A nanobody against a Paenibacillaceae cupin

The surface this nanobody covered was a patch of beta strands and adjoining loops on a cupin type-2 domain-containing protein from Paenibacillaceae. It mixed acidic and hydroxyl-bearing side chains with exposed hydrophobic ones. Nothing was measured in a lab: every structure was computed, and every outcome was judged from the predicted interface.

The target sequence: MSGISAGTPFSLKNMIDIKPHRIASRPLSFEGLPGRDSAAPEWVLYAMAQDETISSETSPFAKLIHVLEGELHMLVDGSLSCLTEGTSLWVQADTWHEFAAPAGAKFLQIRL

The starting nanobody: EVQLVESGGGLVKPGGSLRLSCAASGFTFSDYFMAWFRQAPGKEREFVSKILTAGLAYYADSVKGRFTISRDNAKNSLYLQMNSLRAEDTAVYYCARIYRTPEENTIIWGQGTLVTVSS

Here is the predicted structure of the unmutated complex.
Amino acid sequence: MSGISAGTPFSLKNMIDIKPHRIASRPLSFEGLPGRDSAAPEWVLYAMAQDETISSETSPFAKLIHVLEGELHMLVDGSLSCLTEGTSLWVQADTWHEFAAPAGAKFLQIRL
Amino acid sequence: EVQLVESGGGLVKPGGSLRLSCAASGFTFSDYFMAWFRQAPGKEREFVSKILTAGLAYYADSVKGRFTISRDNAKNSLYLQMNSLRAEDTAVYYCARIYRTPEENTIIWGQGTLVTVSS
């Protein structure tokens, strides 16, 4: 699959589908534009089915979470936030966080 | 070694209540999502309830309002309070430790405890 073309409008939430009983991820790439020199993609779309959860983890990089559709609950270092469409939150490197999507959700993760 | 040991199953009449317990050992209990699943005779194992590390809980539609999951991280214990029990709740109930990401779906199961709801 080729990367996203420059100068052409696209819809982030239409690039990934919520499917029953699934957590999906889609790393994004941009045609003709190499990513950073690291093992992790800079931009990742996620789709979580209703009642799905992503287990608690840390990451060596800070990341921004932006909700595209639905409702995302995040626990970040013990603090719970409910994010709805258009809402963002960022997580510092090496900080425990976990996700839940009680009504399903699509979100974008951006490595900072 | 990870161990999950369920207890509290038994025979109960419709409309009754029962509380299940799960004793966990061999891992840092407070770091993991925990869940209850159940398996009725002749059926596939199905999700009942899940509780996240800080206590936020989720339920299958069939048990919402009747069942309550809870955890006591100091005692490494998971609980399921089951109220208003129905015949269709008859099953072997399993404690489970959950690790789930887009790339991984790992479930560690207990041995199960039988709940029978019958007149």

Numbering runs sequentially along each chain, with no antibody scheme. At the start, the binder's F33 in CDR1 lay against target T53, I54, S55 and E98. CDR2 reached target T53, H73, L75 and E98, among others, while CDR3 covered I23, S25 and Y46 and used its R100 for a salt bridge to target E52. Each mutant was built on the current lead, the best design so far, and compared with it.

The first mutant, F33W+E103L, was predicted to bind far worse, and no reliable pose emerged. Tryptophan may have been too bulky for the spot phenylalanine had filled. Binder E103 had only grazed target S25, but its swap could not be cleared of blame.

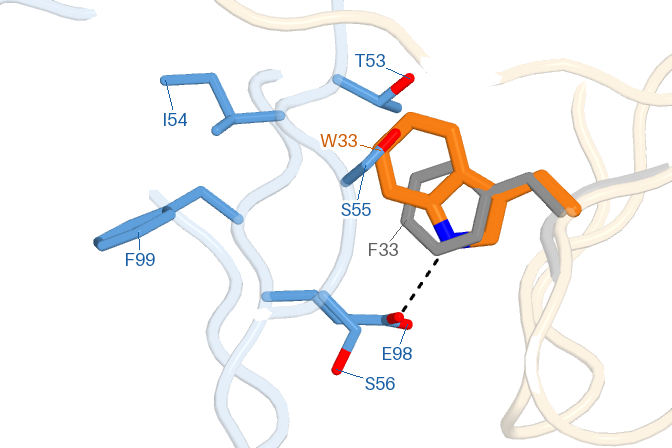
F33W is shown near target T53, I54, S55 and E98, with the old side chain gray, the new one orange and target residues blue. Dashes in these pictures mark polar contacts in a single prediction; the description keeps to bonds found in a majority of the models.

F33M+P102N came out ahead in the prediction and became the current lead. Of the phenylalanine's contacts, methionine kept only target T53. Asparagine still rested on target I23, S25 and Y46 and added a hydrogen bond to S25, which proline's side chain cannot make. Binder K50 also gained a bond to the backbone of target D51. Either swap could have been responsible.

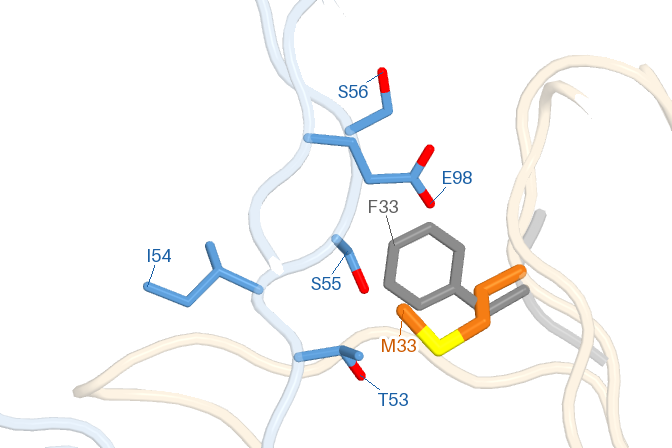
F33M is shown beside target T53, I54, S55 and E98.

T53V, in the binder's CDR2, left the prediction about level and was not kept. Valine has threonine's shape without the hydroxyl, so the side-chain hydrogen bond to target E98 vanished while the backbone one remained. A new contact with target S56 and a bond from the binder's A54 backbone to E98 may have compensated.

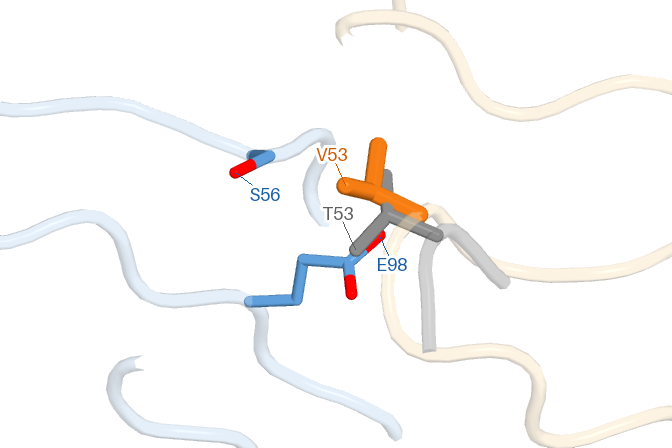
Binder T53V is shown with target S56 and E98.

The calculation strongly disfavored T53K+A54I. Lysine hydrogen-bonded to target S56 but lost both of threonine's bonds to E98, and formed no salt bridge in return. Isoleucine touched target L75 and G78, as alanine had. The larger side chains may have kept this loop from seating closely against E98.

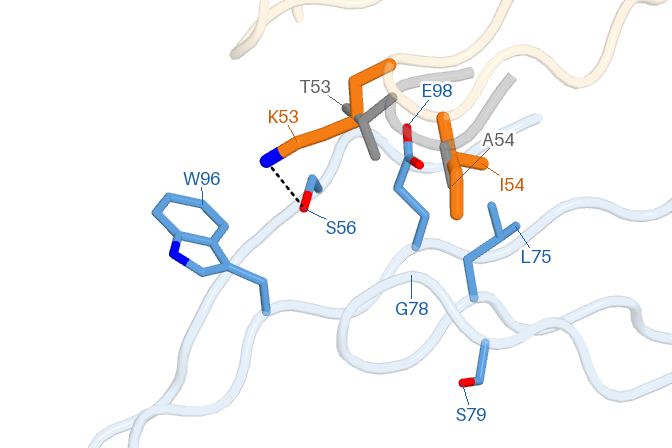
T53K+A54I is shown among target S56, L75, G78 and E98.

T53V+Y58F+I98V was predicted to bind better, and all three swaps were carried forward. Binder V53 lay against target L75 and E98, and the backbones of V53 and A54 both bonded to E98. Without its hydroxyl, binder F58 lost the bond to target H73 but added contacts with target D51 and T53. Binder position 98 only brushed target S55, before and after. Since T53V alone had been neutral, the gain probably needed at least one of the other swaps.

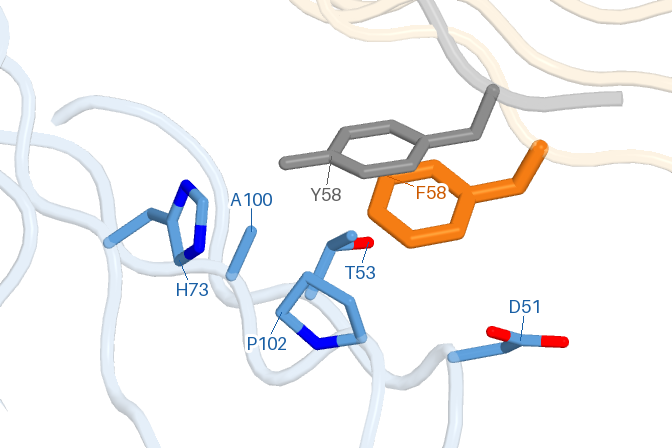
Y58F is shown with target D51, T53, H73, A100 and P102.

F58Y+V98L+N102P came out behind in the prediction. Tyrosine recovered its bond to target H73 but left target D51, T53 and P102, while proline gave up the bond to target S25. Binder L98 stayed peripheral. The two reversions were plausible causes, though neither was tested alone.

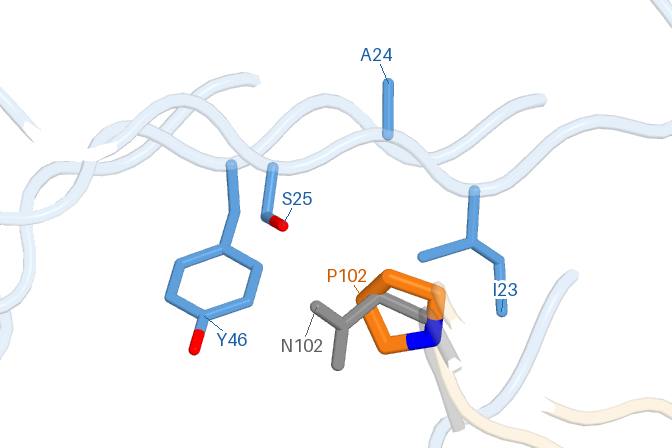
N102P is shown against target I23, A24, S25 and Y46.

L52N was favored by the calculation and became the current lead. Leucine had sat in CDR2 against target T53 and E98, both polar. Asparagine kept those contacts and hydrogen-bonded to T53, while binder K50 and F58 let go of that residue. A similarly sized polar side chain apparently suited this spot better.

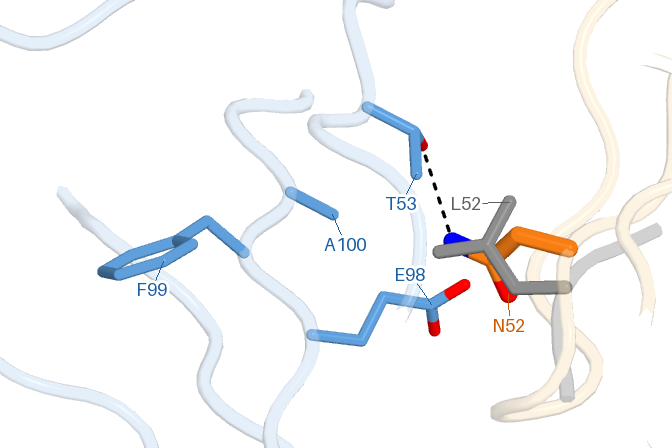
L52N is shown next to target T53 and E98.

N102S, in CDR3, was predicted to bind better and was kept. Serine preserved the hydrogen bond to target S25 and the contact with I23 but no longer leaned on Y46, and binder R100 gained packing against target E52. The hydrogen bond seemed to matter more here than the amount of surface covered.

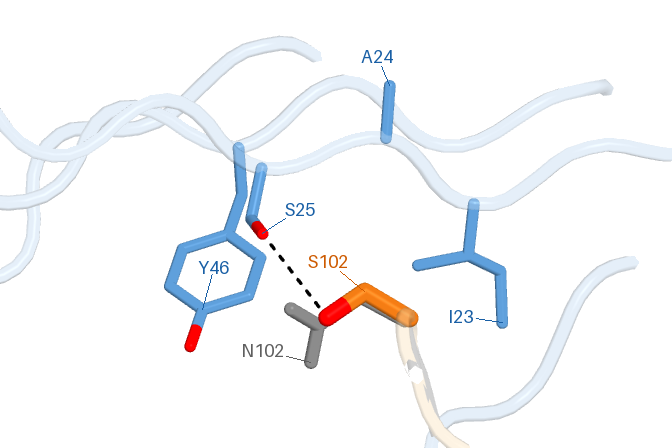
N102S is shown with target I23, S25 and Y46.

T101W fell far behind in the prediction, and the complex could not be modelled with confidence. Threonine had only skimmed target I23 and I54. Light contact need not mean spare room, and the large ring may have collided with the target or reshaped CDR3.

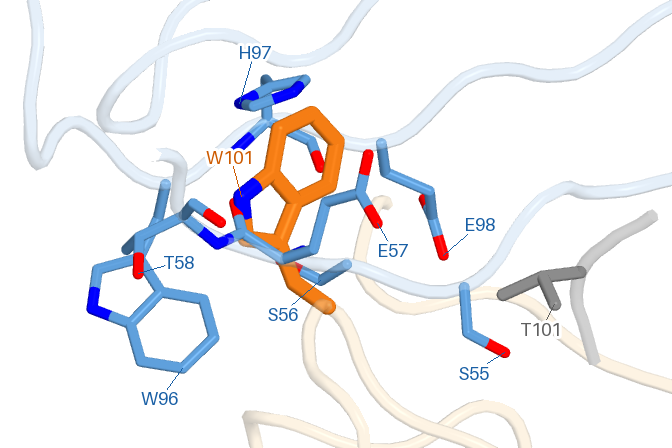
T101W is laid onto the earlier design's pose, near target S55, S56, E57 and W96.

V53S was predicted to bind far worse. Serine added a side-chain hydrogen bond to target E98 but lost valine's packing on L75 and E98. Binder N52 also came away from target T53, and binder K50 lost a salt bridge to target E52. Because threonine and valine had performed alike, their shared branched shape probably mattered more than a hydroxyl.

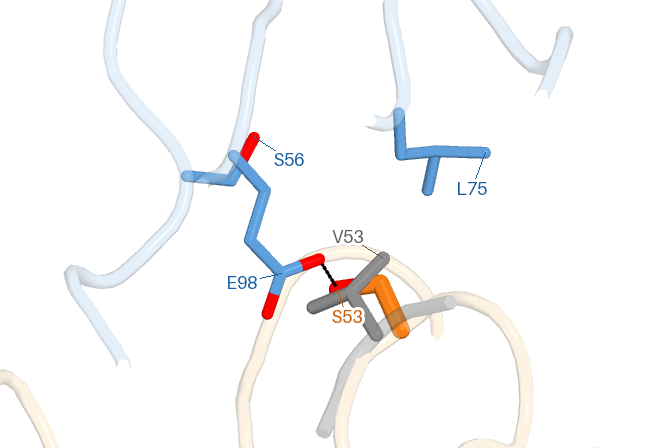
V53S is shown beside target S56, L75 and E98.

N52H+L56S was heavily disfavored by the calculation and gave no trustworthy pose. In the current lead, N52 bonded to target T53 and L56 covered target H73. Histidine may have crowded the first site, or serine may have uncovered the second.

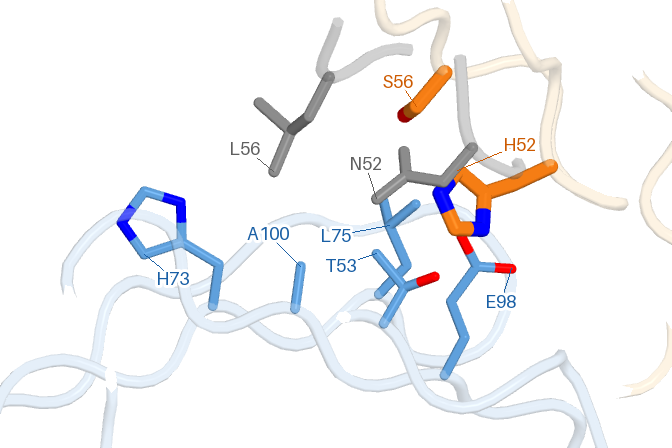
N52H+L56S is shown with target T53, H73, L75 and E98.

D31A+Y99H made little difference to the prediction, so the current lead stood. Binder position 31 hardly reached target S56 with either side chain, and histidine rested on target S55 as tyrosine had. One ring could apparently stand in for the other.

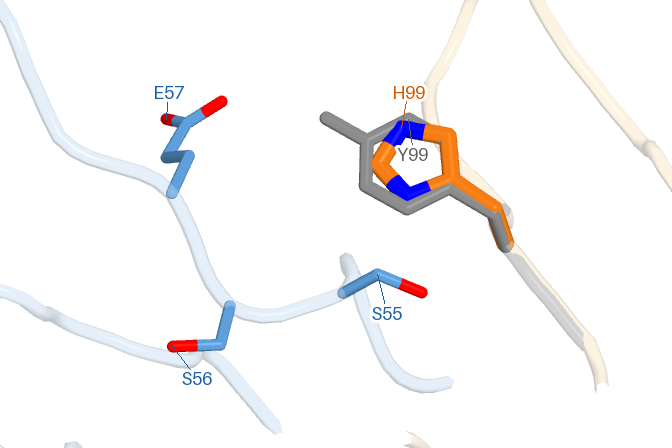
Y99H is shown near target S55, S56 and E57.

M33H+N52H came out far behind in the prediction, with its placement uncertain. Both original side chains had touched target T53, where two rigid rings may not have fitted. N52H had now appeared in two strongly disfavored mutants, though never alone.

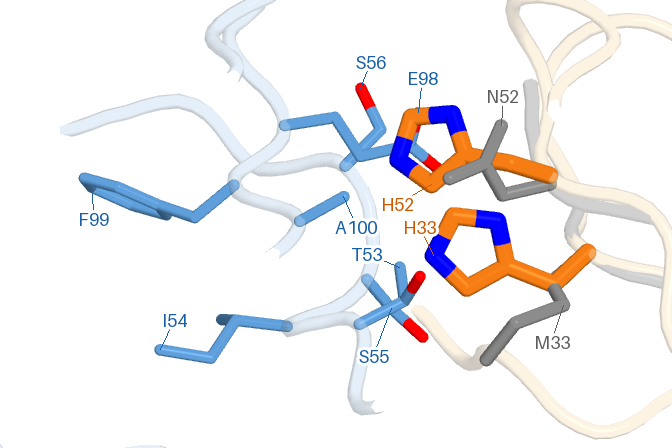
M33H+N52H is laid onto the earlier design's pose, around target T53, I54, S55 and E98.

S102L was predicted to bind much worse. Leucine touched more of the target, spanning I23, A24, S25 and Y46, but could not hydrogen-bond to S25. Across the interface, binder K50 lost its salt bridge to target E52 and binder N52 lost its hold on target T53. The added bulk in CDR3 may have shifted the whole nanobody.

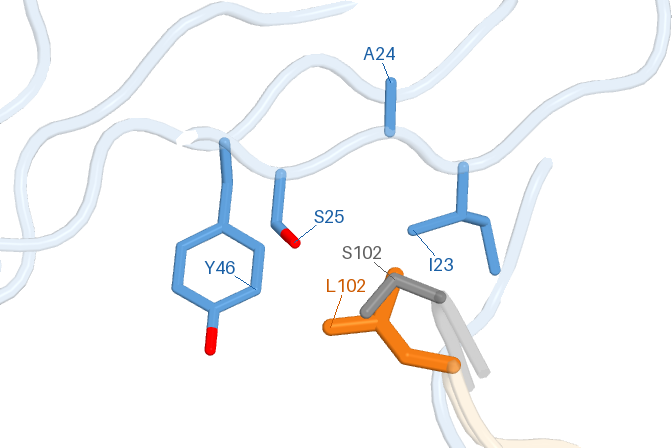
S102L is shown against target I23, A24, S25 and Y46.

The calculation sharply disfavored N52D+F58V+V98F and produced no dependable pose. Aspartate would have put a negative charge near target E98, valine removed the ring that lay on target D51 and P102, and phenylalanine enlarged a residue at the fringe of the interface. Any of these could have contributed.

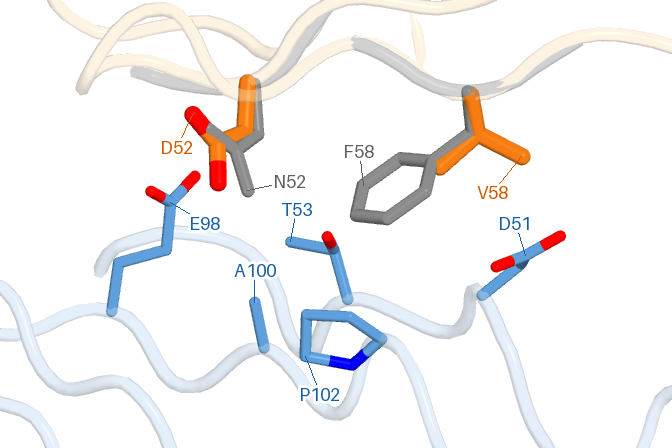
N52D+F58V is laid onto the earlier design's pose, with target D51, T53, E98 and P102.

L56Y came out about even in the prediction and was not adopted. Leucine had touched only target H73, whereas tyrosine hydrogen-bonded to it and also reached L80 and A100. Binder Y99 gained a bond to target E57 as well. The contacts did not explain why these additions brought no benefit.

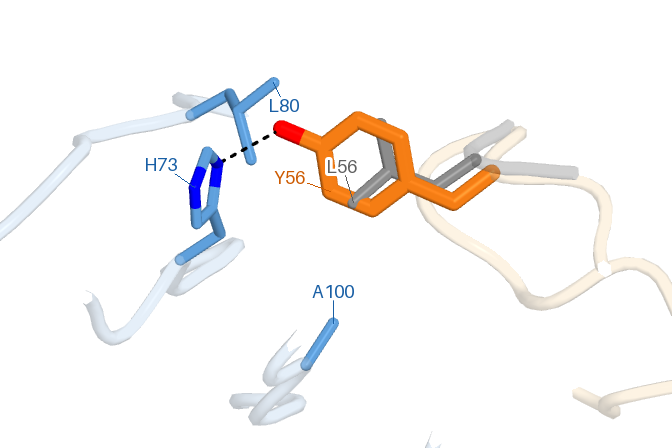
L56Y is shown with target H73, L80 and A100.

The best design overall was therefore the lead established by N102S. It carried F33M+L52N+T53V+Y58F+I98V+P102S relative to the start and was predicted to bind far better, with a confidently modelled interface.

Its sequence: EVQLVESGGGLVKPGGSLRLSCAASGFTFSDYMMAWFRQAPGKEREFVSKINVAGLAFYADSVKGRFTISRDNAKNSLYLQMNSLRAEDTAVYYCARVYRTSEENTIIWGQGTLVTVSS

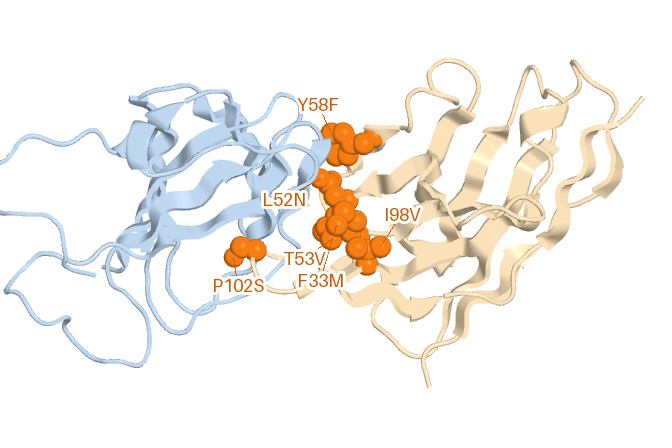
The whole final complex is shown with the target pale blue, the binder pale orange and the side chains that differ from the start as orange spheres.

Taken together, the predictions favored a binder that held this surface mainly through CDR2 and CDR3. In CDR2, that meant a neutral amide at 52 bonding to target T53, a compact branched residue at 53, and backbone bonds from 53 and 54 to target E98. Position 56 accepted leucine or tyrosine over target H73. Binder F58 on target D51 and P102, and the flexible M33 of CDR1 on target T53, belonged to favored combinations but were never isolated.

In CDR3, the predictions favored a small polar residue at 102 bonding to target S25, and tolerated either ring tried at 99 against target S55. Binder K50 and R100 both paired with target E52, and R100 also bonded to target H21 and S55, though neither binder residue was varied.

The swaps to avoid, by the calculation, were tryptophan at binder position 101, leucine at 102 and serine at 53. Combined swaps also cast suspicion on tryptophan or histidine at 33, histidine or aspartate at 52, and larger residues at 53 and 54. On this target, the favored changes tended toward modest side chains with well-placed hydrogen bonds, and covering more surface was no guarantee of better predicted binding.